# Side-chain swaps in an antibody Fv modelled against ribosomal protein uL22

The target is bacterial uL22, a protein of the large ribosomal subunit. The modelled binding site spans helices, a strand and neighbouring loops.

Target sequence: MEIKAQLNYFRVSPRKARAVAQLVVGLPVNTAITQLTFARKRSVPALVKLLKSAIANAKNNFRLDSKNLYVKEFRIDEAPPLKRHMPRARGRATPIKKRGSHISLVLEETKPKTQEKLKNRRNKKINT

Starting Fv: VH: EVQLVESGGGLVQPGGSLRLSCAASGFTFSNYRMHWVRQAPGKGLEWVGWILPGNGTTDYADSVKGRFTISADTSKNTAYLQMNSLRAEDTAVYYCARQVQGIFYWGQGTLVTVSS VL: DIQMTQSPSSLSASVGDRVTITCRASQDIEGWLAWYQQKPGKAPKLLIYSADSLESGVPSRFSGSGSGTDFTLTISSLQPEDFATYYCQQGFGIRPTFGQGTKVEIK

In silico complex, binder last:
């Protein structure tokens, strides 16, 4: 089962965001949070927030324990640049181009089990 | 079908160099952390290092850091282990492995013998 | 690094015996533990993933249990093809580590 989350128009260049996000692809989600936090980069707070929101979604909406989730994909795509001018003192404006990123996160439950094993897992959790 | 095929092992003198290859097929190579693991004769498994092929990030065991370099060519679906300044204690079967959910799926291994 | 301590280092057993191998992690690895079987001259083969889940094609006499730091592999009735070396491996940390192995020999 896959849990998806997205953050669009994030104001970090795709190169910088990708360098951080790729460190944790394939890792357990709790390990991923720890590794991102140690990276101490500007993109970390947003990436950690996105990761935590996906974990919460998995738990609250699909009843999936974080201990059974890993980062399947942490994709960073280029967003269309935001074309603005920066106001300057005395009324002058300079055109600027602000790069942004579309961030796509996929969490996956551990290797799919047989349909019978999945049913037994849910029934056991309910009965306890 | 997923396959990992190691090659490039052989006999080399102490202080020499050797490059191993791991040809991968049956999966999207750039999406999976690839590992090298070695096993000295009669000994257990020792992790050597990993690479993320999509961005080239690597990590190494302390025993090989500075001497070994892991690289990948995503156009050839191949990971490489460059071994320099080889020592007798580097004699081992070298496996490449694909990591999925913290689990290793192994190649067949290639033997490296470091001897005078 | 997370150290994995495996016990025993070797054991002798007869066909039909129940065999238990333990693995202890130096820190909590949740359930991110795998068990591998290795026969001489062969690559390791996955038996158990996620501490207690049986890999496809692996006989049901193999089972795993545990979470956190203490894990067990059990072979309920040892068969001739089960004489091999067994390794645990943690997949929790960014650097995977292995137990030192348990050699299961014919008595």
């Amino acid at each position: 089962m896959e849990i998806k989350a997205q953050l669009n128009y994030f104001r970090v260049s795709p190169r910088k965001a990708r360098a951080v996000a790729q460190l944790v692809v394939g890792l357990p989600v709790n390990t991923a949070i720890t590794q991102l936090t140690f990276a101490r980069k500007r993109s970390v707070p947003a990436l950690v927030k996105l990761l935590k929101s996906a974990i919460a979604n998995a738990k609250n909406n699909f009843r999936l324990d974080s201990k059974n989730l890993y980062v399947k994909e942490f994709r960073i795509d280029e967003a269309p640049p935001l074309k603005r001018h920066m106001p300057r003192a005395r009324g002058r404006a300079t055109p600027i181009k602000k790069r942004g990123s579309h961030i796509s996160l996929v969490l996956e439950e551990t290797k799919p089990k047989t349909q019978e094993k999945l049913k037994n897992r849910r029934n056991k959790k309910i009965n306890t | 079908e997923v396959q990992l095929v190691e090659s490039g092992g052989g006999l080399v003198q102490p202080g020499g160099s050797l490059r191993l290859s791991c040809a991968a097929s049956g999966f999207t190579f750039s999406n999976y952390r690839m590992h090298w693991v070695r096993q000295a004769p009669g000994k257990g498994l020792e992790w050597v290092g990993w690479i993320l092929p999509g961005n080239g990030t690597t990590d190494y065991a302390d025993s090989v850091k500075g001497r070994f370099t892991i690289s990948a060519d995503t156009s050839k679906n191949t990971a490489y282990l460059q071994m320099n300044s080889l020592r007798a204690e580097d004699t081992a079967v070298y496996y490449c492995a694909r990591q999925v959910q913290g689990i290793f799926y192994w190649g067949q291994g290639t033997l490296v013998t470091v001897s005078s | 690094d997370i150290q994995m301590t495996q016990s025993p280092s070797s054991l002798s057993a007869s066909v039909g015996d129940r065999v238990t191998i333990t693995c202890r992690a130096s820190q909590d690895i949740e359930g991110w533990l795998a068990w591998y079987q290795q026969k001489p001259g062969k690559a390791p083969k996955l038996l158990i993933y996620s501490a207690d889940s049986l890999e496809s094609g692996v006989p049901s006499r193999f089972s795993g249990s545990g979470s956190g730091t203490d894990f067990t592999l059990t072979i309920s009735s040892l068969q001739p093809e089960d004489f091999a070396t067994y390794y645990c491996q943690q997949g929790f940390g960014i650097r995977p580590t292995f137990g030192q192995g348990t050699k299961v020999e014919i008595k």

The prefixes H: and L: mark the binder's heavy and light chains; target residues have no prefix. Numbering is sequential along each chain. The site offers nonpolar surface at L23, V25, L27, P28 and Y70, alongside polar residues including Q22, N30, T31, Q35, K67, T110 and K111. The structures and binding effects described, however plausible, are computed rather than measured.

## The CDR3 loops and their neighbours

Round 1 makes the swaps L:F92Y and L:I94H in CDR-L3. L:F92 rests on P28 and hydrogen-bonds through its backbone to T31, while L:I94 lies against Q35. The variant is predicted to be a far weaker binder than the starting Fv, which remains the working design. It has no reliable pose. Both swaps add polarity, which this patch may tolerate poorly.

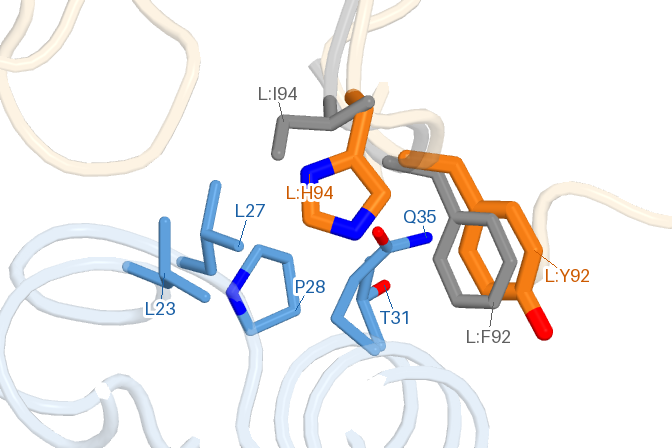
L:F92Y and L:I94H laid onto the earlier pose near L23, L27, P28, T31 and Q35, with old side chains gray, new ones orange and target residues blue. Throughout, dashed lines are the polar contacts of just the one model drawn; the text counts only contacts that most of the models share.

Round 2 combines H:N31T in CDR-H1 with H:Q101R in CDR-H3. H:N31 has no lasting contact, and H:Q101 lies against Y70 and T110. This pair is predicted to outperform the working design by a wide margin and is carried forward. H:T31 grazes V25, and H:R101 keeps glutamine's partners. Arginine's length and charge may suit this surface, but such similar contacts do not explain the gain.

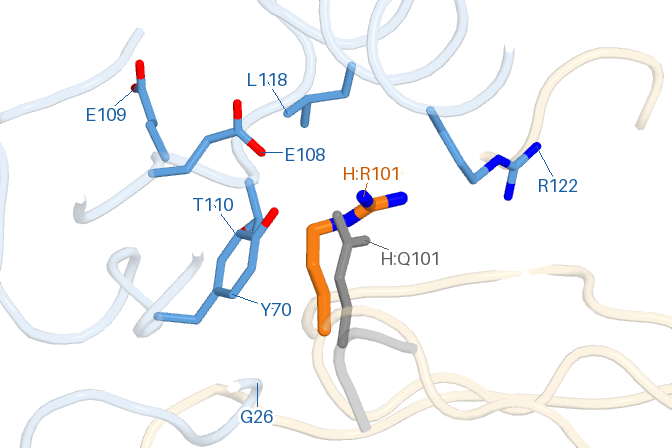
H:Q101R near G26, Y70, E108, E109 and T110.

Round 3 applies H:R33T and H:R101Y. H:R33, in CDR-H1, hydrogen-bonds to the L23 backbone, and H:R101 meets Y70 and T110. The swaps yield a far looser predicted binder. No dependable pose emerges, perhaps because two long, charged hydrogen-bond donors disappear together.

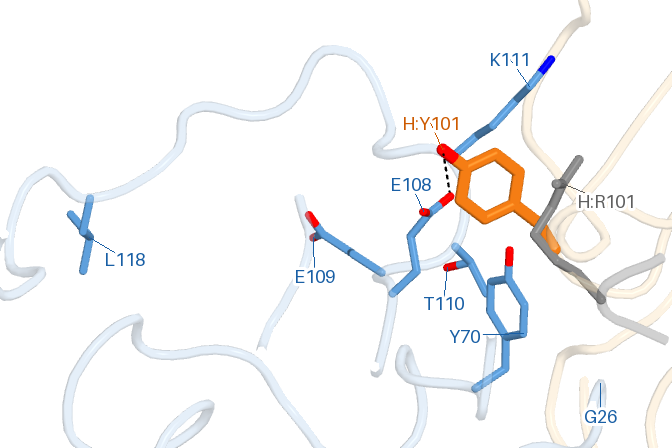
H:R101Y near G26, Y70 and T110.

Round 4 pairs H:R101Q, beside Y70 and T110, with L:W32F in CDR-L1. L:W32 covers P28, N68, L69, Y70 and T110 and hydrogen-bonds to the K67 backbone. The variant is expected to fall far short of the working design, and its placement is uncertain. Phenylalanine lacks the indole's breadth and NH group, which may compound the loss of arginine.

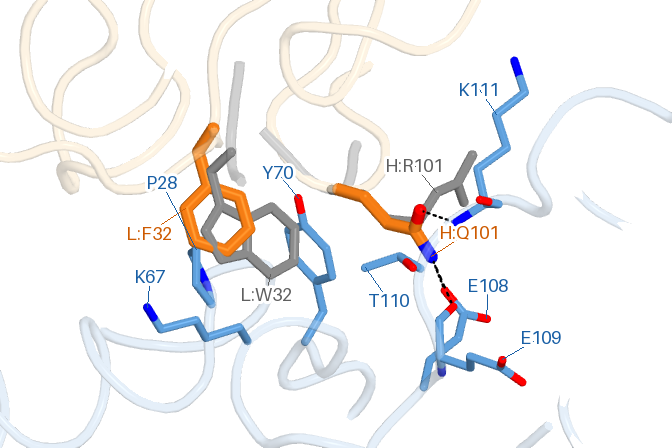
H:R101Q and L:W32F near P28, K67, Y70 and T110.

Round 5 introduces H:R98K in CDR-H3 and L:L54I in CDR-L2, where neither original residue steadily contacts uL22. Predicted binding is about the same, and the working design stands. The replacements also stay off the target, which probably explains why these conservative swaps matter little.

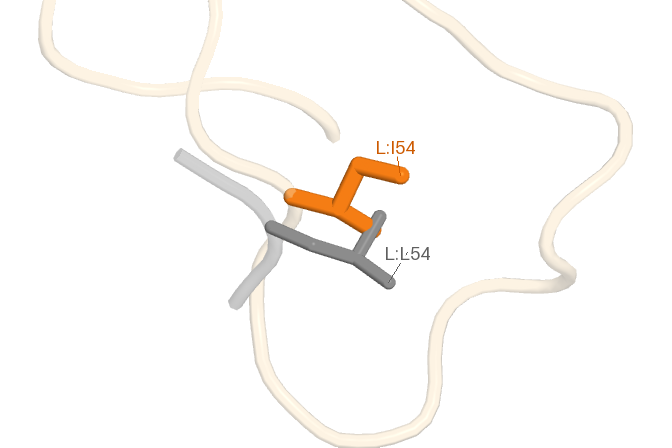
L:L54I, with no target residue close enough to draw.

Round 6 combines H:R101Q with L:I94S, changing the residues against Y70 and T110 and against Q35, respectively. The pair is predicted to underperform the working design severely. Its pose is unresolved. Serine offers little packing surface, but its effect cannot be separated from that of removing arginine.

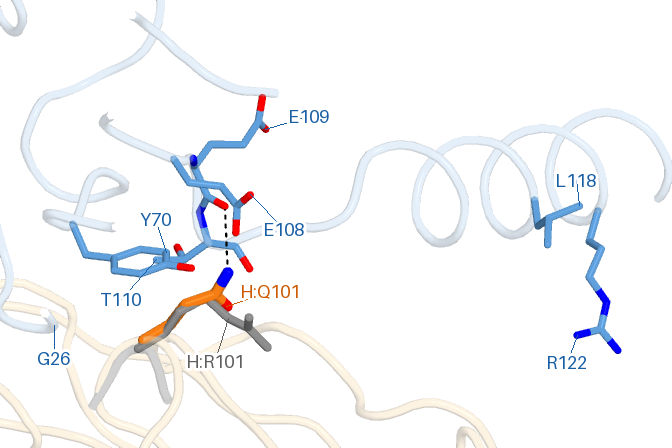
H:R101Q near G26, Y70 and T110.

Round 7 applies H:Q99L and L:F92I. H:Q99, in CDR-H3, has no stable target partner; L:F92 meets P28 and bonds through its backbone to T31. The swaps yield a tighter predicted binder, which becomes the working design. L:I92 keeps the T31 bond without the P28 contact, and H:L99 stays off the target. The pose shifts, bringing H:Y32 against V25 and forming a hydrogen bond between the H:R101 and G26 backbones. The benefit may come from this reseating, which either swap could cause.

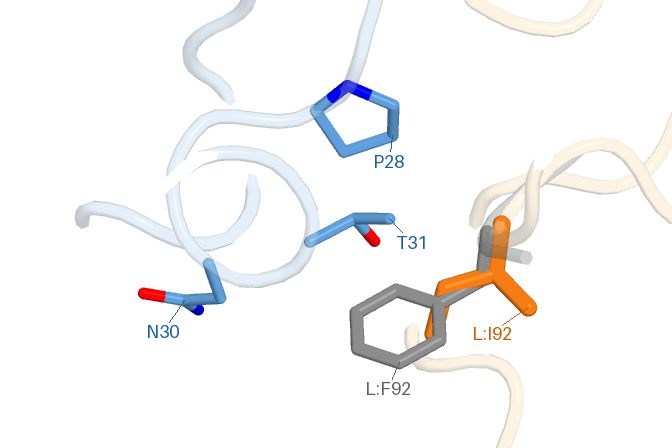
L:F92I near P28, N30 and T31.

## CDR-H2 and the surfaces around L23 and Y70

Round 8 introduces H:N55H in CDR-H2 and L:D52Q in CDR-L2. H:N55 brushes A19 and Q22, and L:D52 forms a salt bridge with K111. The variant is expected to roughly equal the working design and is not kept. H:H55 settles against A19 and L23, while L:Q52 only skims K111 and E116. L:W32 regains its K67 backbone bond and Y70 contact. These additions may offset the lost salt bridge.

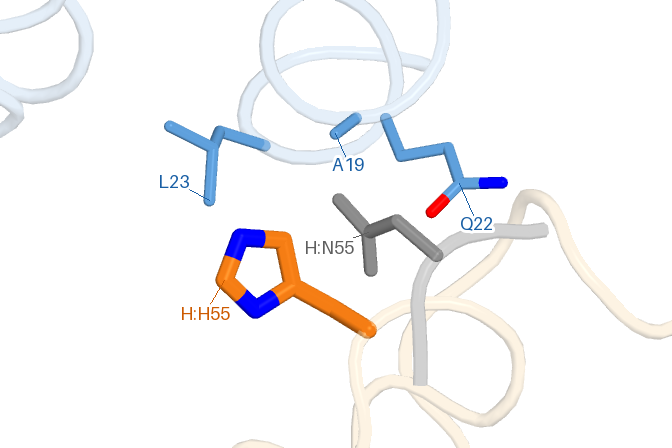
H:N55H near A19, Q22 and L23.

Round 9 makes H:R33V and H:L52S. H:R33 bonds to the L23 backbone, and H:L52 sits against Q22 and L23. The variant is modelled as a weaker binder than the working design. Both smaller residues scarcely reach Q22 and L23. The H:S30 backbone gains a bond to Q22, but L:E30 loses its bond to N30 and L:I94 leaves Q35. Reduced reach at this helix may loosen the light chain's hold too.

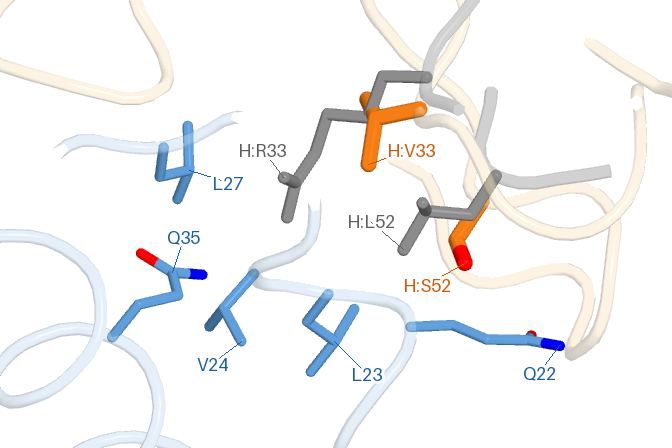
H:R33V and H:L52S near Q22, L23, L27 and Q35.

Round 10 pairs H:R101Q with L:W32Y. H:R101 engages G26 and Y70, while L:W32 spans P28, K67, N68, L69 and T110. Set against the working design, the pair is predicted to perform far worse. No trustworthy pose results. Tyrosine may cover this patch less fully than tryptophan, although arginine's removal could also account for the decline.

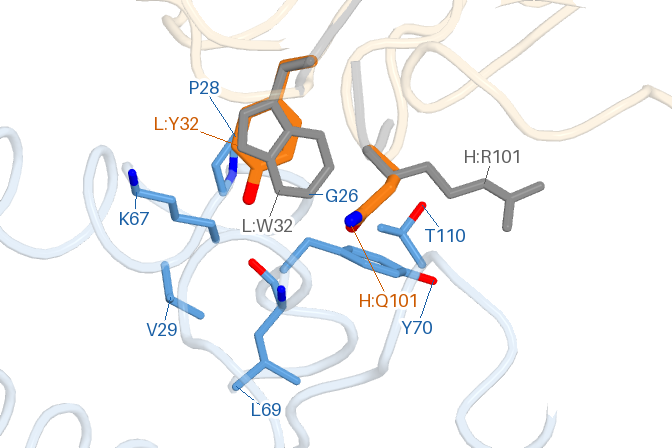
L:W32Y and H:R101Q laid onto the earlier pose near G26, P28, K67 and Y70.

Round 11 applies H:G54Y and L:I92F. H:G54 grazes Q22, and the L:I92 backbone bonds to T31. The swaps yield a predicted binder roughly equivalent to the working design, which is retained. H:Y54 reaches R18 and A19, L:S53 meets K111, and L:F92 preserves the T31 bond. Either both swaps are nearly neutral or their effects cancel.

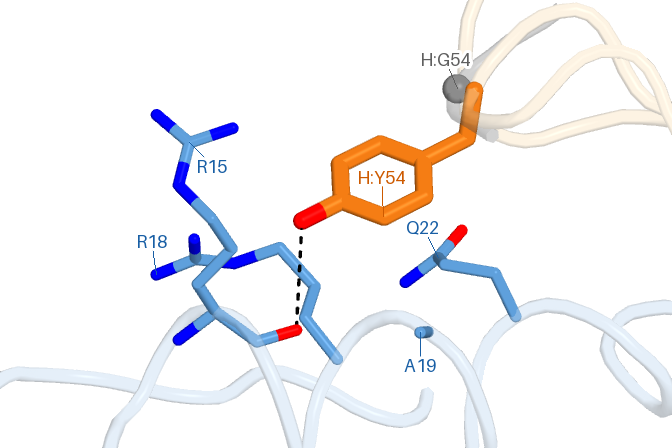
H:G54Y near R15, R18, A19 and Q22.

Round 12 combines H:R101I, at the G26 and Y70 contact, with L:D52G, at the K111 salt bridge. Binding is expected to fall far below that of the working design. The variant cannot be placed reliably. Branched isoleucine may fit poorly where flexible arginine sits, and glycine cannot pair with lysine's charge.

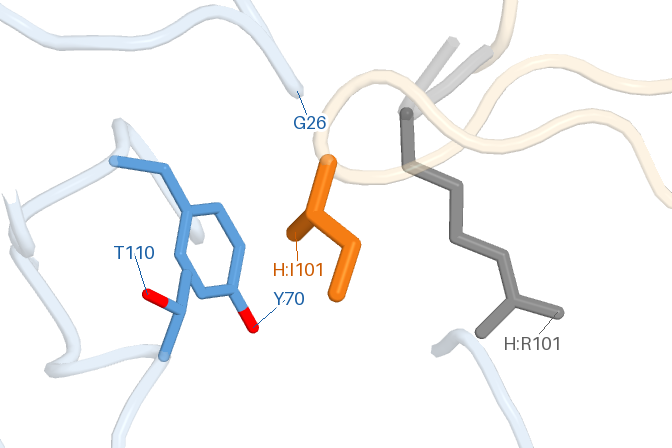
H:R101I near G26, Y70 and T110.

## The CDR1 loops with CDR-H3 and CDR-L3

Round 13 introduces L:E30Y and L:I94F. L:E30 hydrogen-bonds to N30 and lies along K67; L:I94 contacts L27 and Q35. The variant is a far weaker predicted binder than the working design. L:Y30 keeps K67 but loses the N30 bond, L:F94 and H:W50 both gain L23, and L:W32 trades N68 for Y70. The added packing apparently cannot make up for the lost carboxylate, or the larger rings fit poorly.

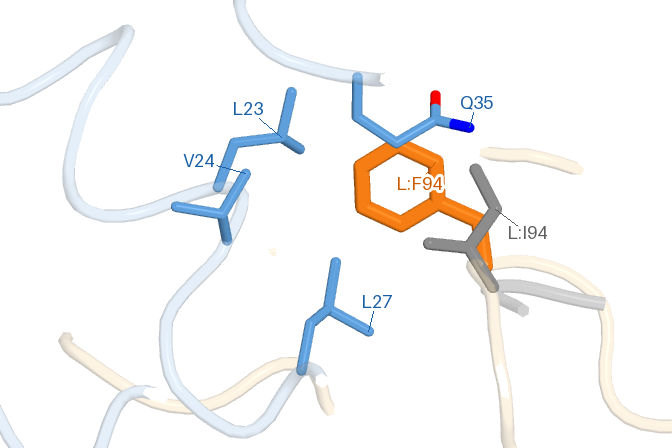
L:I94F near L23, V24, L27 and Q35.

Round 14 makes H:T31L and H:R101H. H:T31 brushes V25, and H:R101 engages G26 and Y70. This pair is predicted to underperform the working design. H:L31 lies against Q22, while H:H101 keeps both of arginine's contacts and adds T110. The contacts do not explain the decline; histidine's largely neutral charge might contribute.

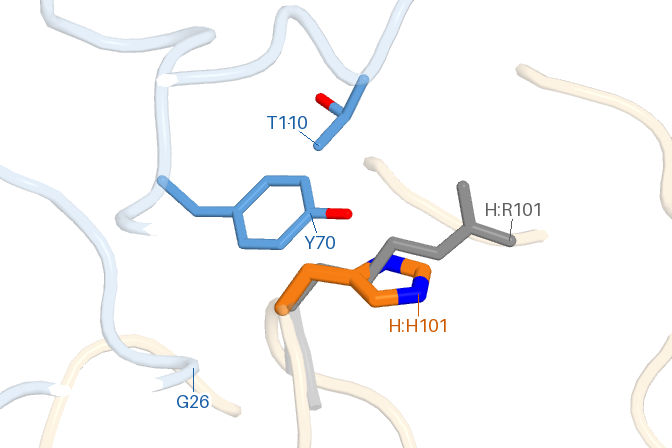
H:R101H near G26, Y70 and T110.

Round 15 applies H:T31N, at the light contact with V25, and H:R33K, at the bond to the L23 backbone. The swaps yield a much looser predicted binder. H:N31 hydrogen-bonds to Q22, and H:K33 both bonds to and rests on L23. However, L:E30 loses its N30 bond and L:I94 loses L27, suggesting that these local contacts come at the light chain's expense.

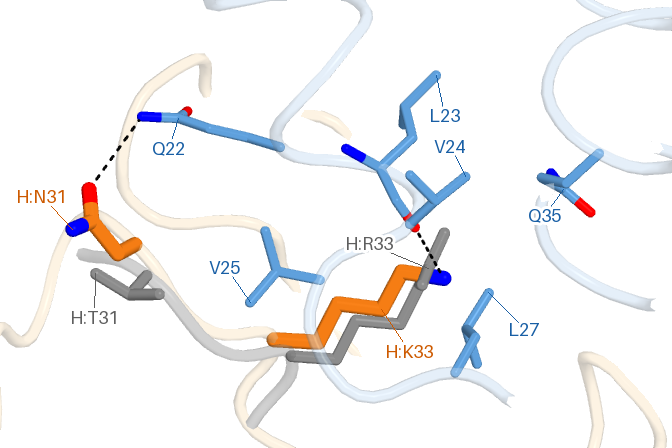
H:R33K and H:T31N near Q22, L23, V25 and L27.

Round 16 pairs H:Y32F with H:R101F. H:Y32 leans on V25, and H:R101 meets G26 and Y70. The variant is expected to fall well short of the working design, by a large margin, and has no convincing pose. As in round 3, a rigid, uncharged ring may substitute poorly for arginine, though the missing tyrosine hydroxyl could also matter.

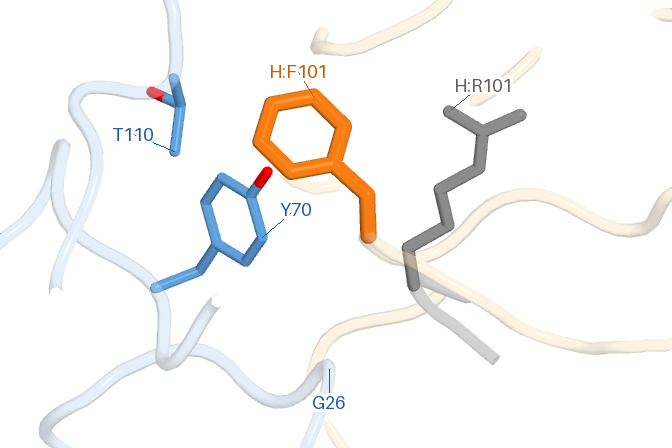
H:R101F near G26, Y70 and T110.

Round 17 introduces H:S30D and L:G91N, where the original residues only skim Q22 and P28, respectively. The variant is modelled as a far weaker binder than the working design. H:D30 has no lasting contact, and L:N91 still skims P28. The pose shifts, separating H:L52 from L23 and L:W32 from N68 and breaking the H:R101 bond to G26. Replacing glycine may reshape CDR-L3, or the new charge may displace CDR-H1.

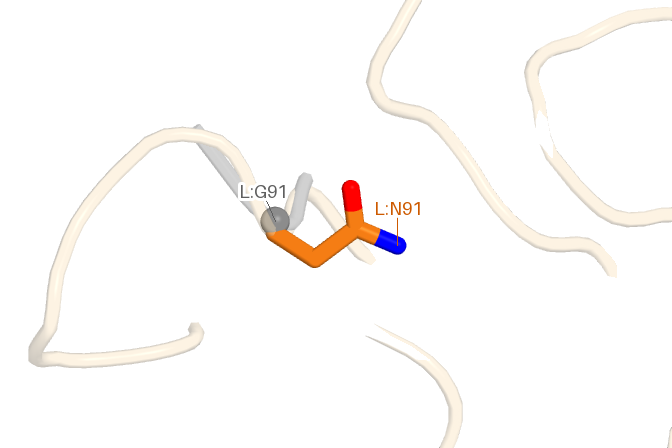
L:G91N, with no target residue close enough to draw.

## The whole interface

The best design is that of round 7, carrying H:N31T, H:Q99L, H:Q101R and L:F92I. It is predicted to bind far better than the starting Fv, and its interface is modelled with confidence.

Final Fv: VH: EVQLVESGGGLVQPGGSLRLSCAASGFTFSTYRMHWVRQAPGKGLEWVGWILPGNGTTDYADSVKGRFTISADTSKNTAYLQMNSLRAEDTAVYYCARLVRGIFYWGQGTLVTVSS VL: DIQMTQSPSSLSASVGDRVTITCRASQDIEGWLAWYQQKPGKAPKLLIYSADSLESGVPSRFSGSGSGTDFTLTISSLQPEDFATYYCQQGIGIRPTFGQGTKVEIK

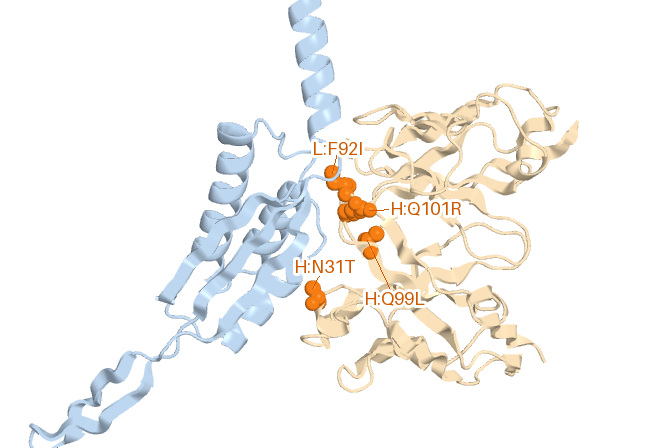
The final complex, with uL22 pale blue, the binder pale orange and side chains that differ from the start as orange spheres.

The predictions favor arginine at H:101, against Y70 and backbone-bonded to G26, and a broad tryptophan at L:32 across P28, K67 to L69 and T110. Around Q22 to V25, they favor a long hydrogen-bond donor in H:R33, with packing from H:L52 and H:Y32. The light chain adds an acidic L:E30 at N30 and K67, an aliphatic L:I94 at L27 and Q35, and a nonpolar residue at L:92 whose backbone bonds to T31. H:V100 on Y70, L:S50 at T110 and the apparently exchangeable L:D52 salt bridge to K111 complete the interface.

The predictions disfavor replacing either arginine, shrinking L:W32, placing polar or aromatic residues at L:94, and combining H:S30D with L:G91N. Extra contacts alone do not ensure better predicted binding. Because every round changes two residues, these preferences remain inferences from paired swaps.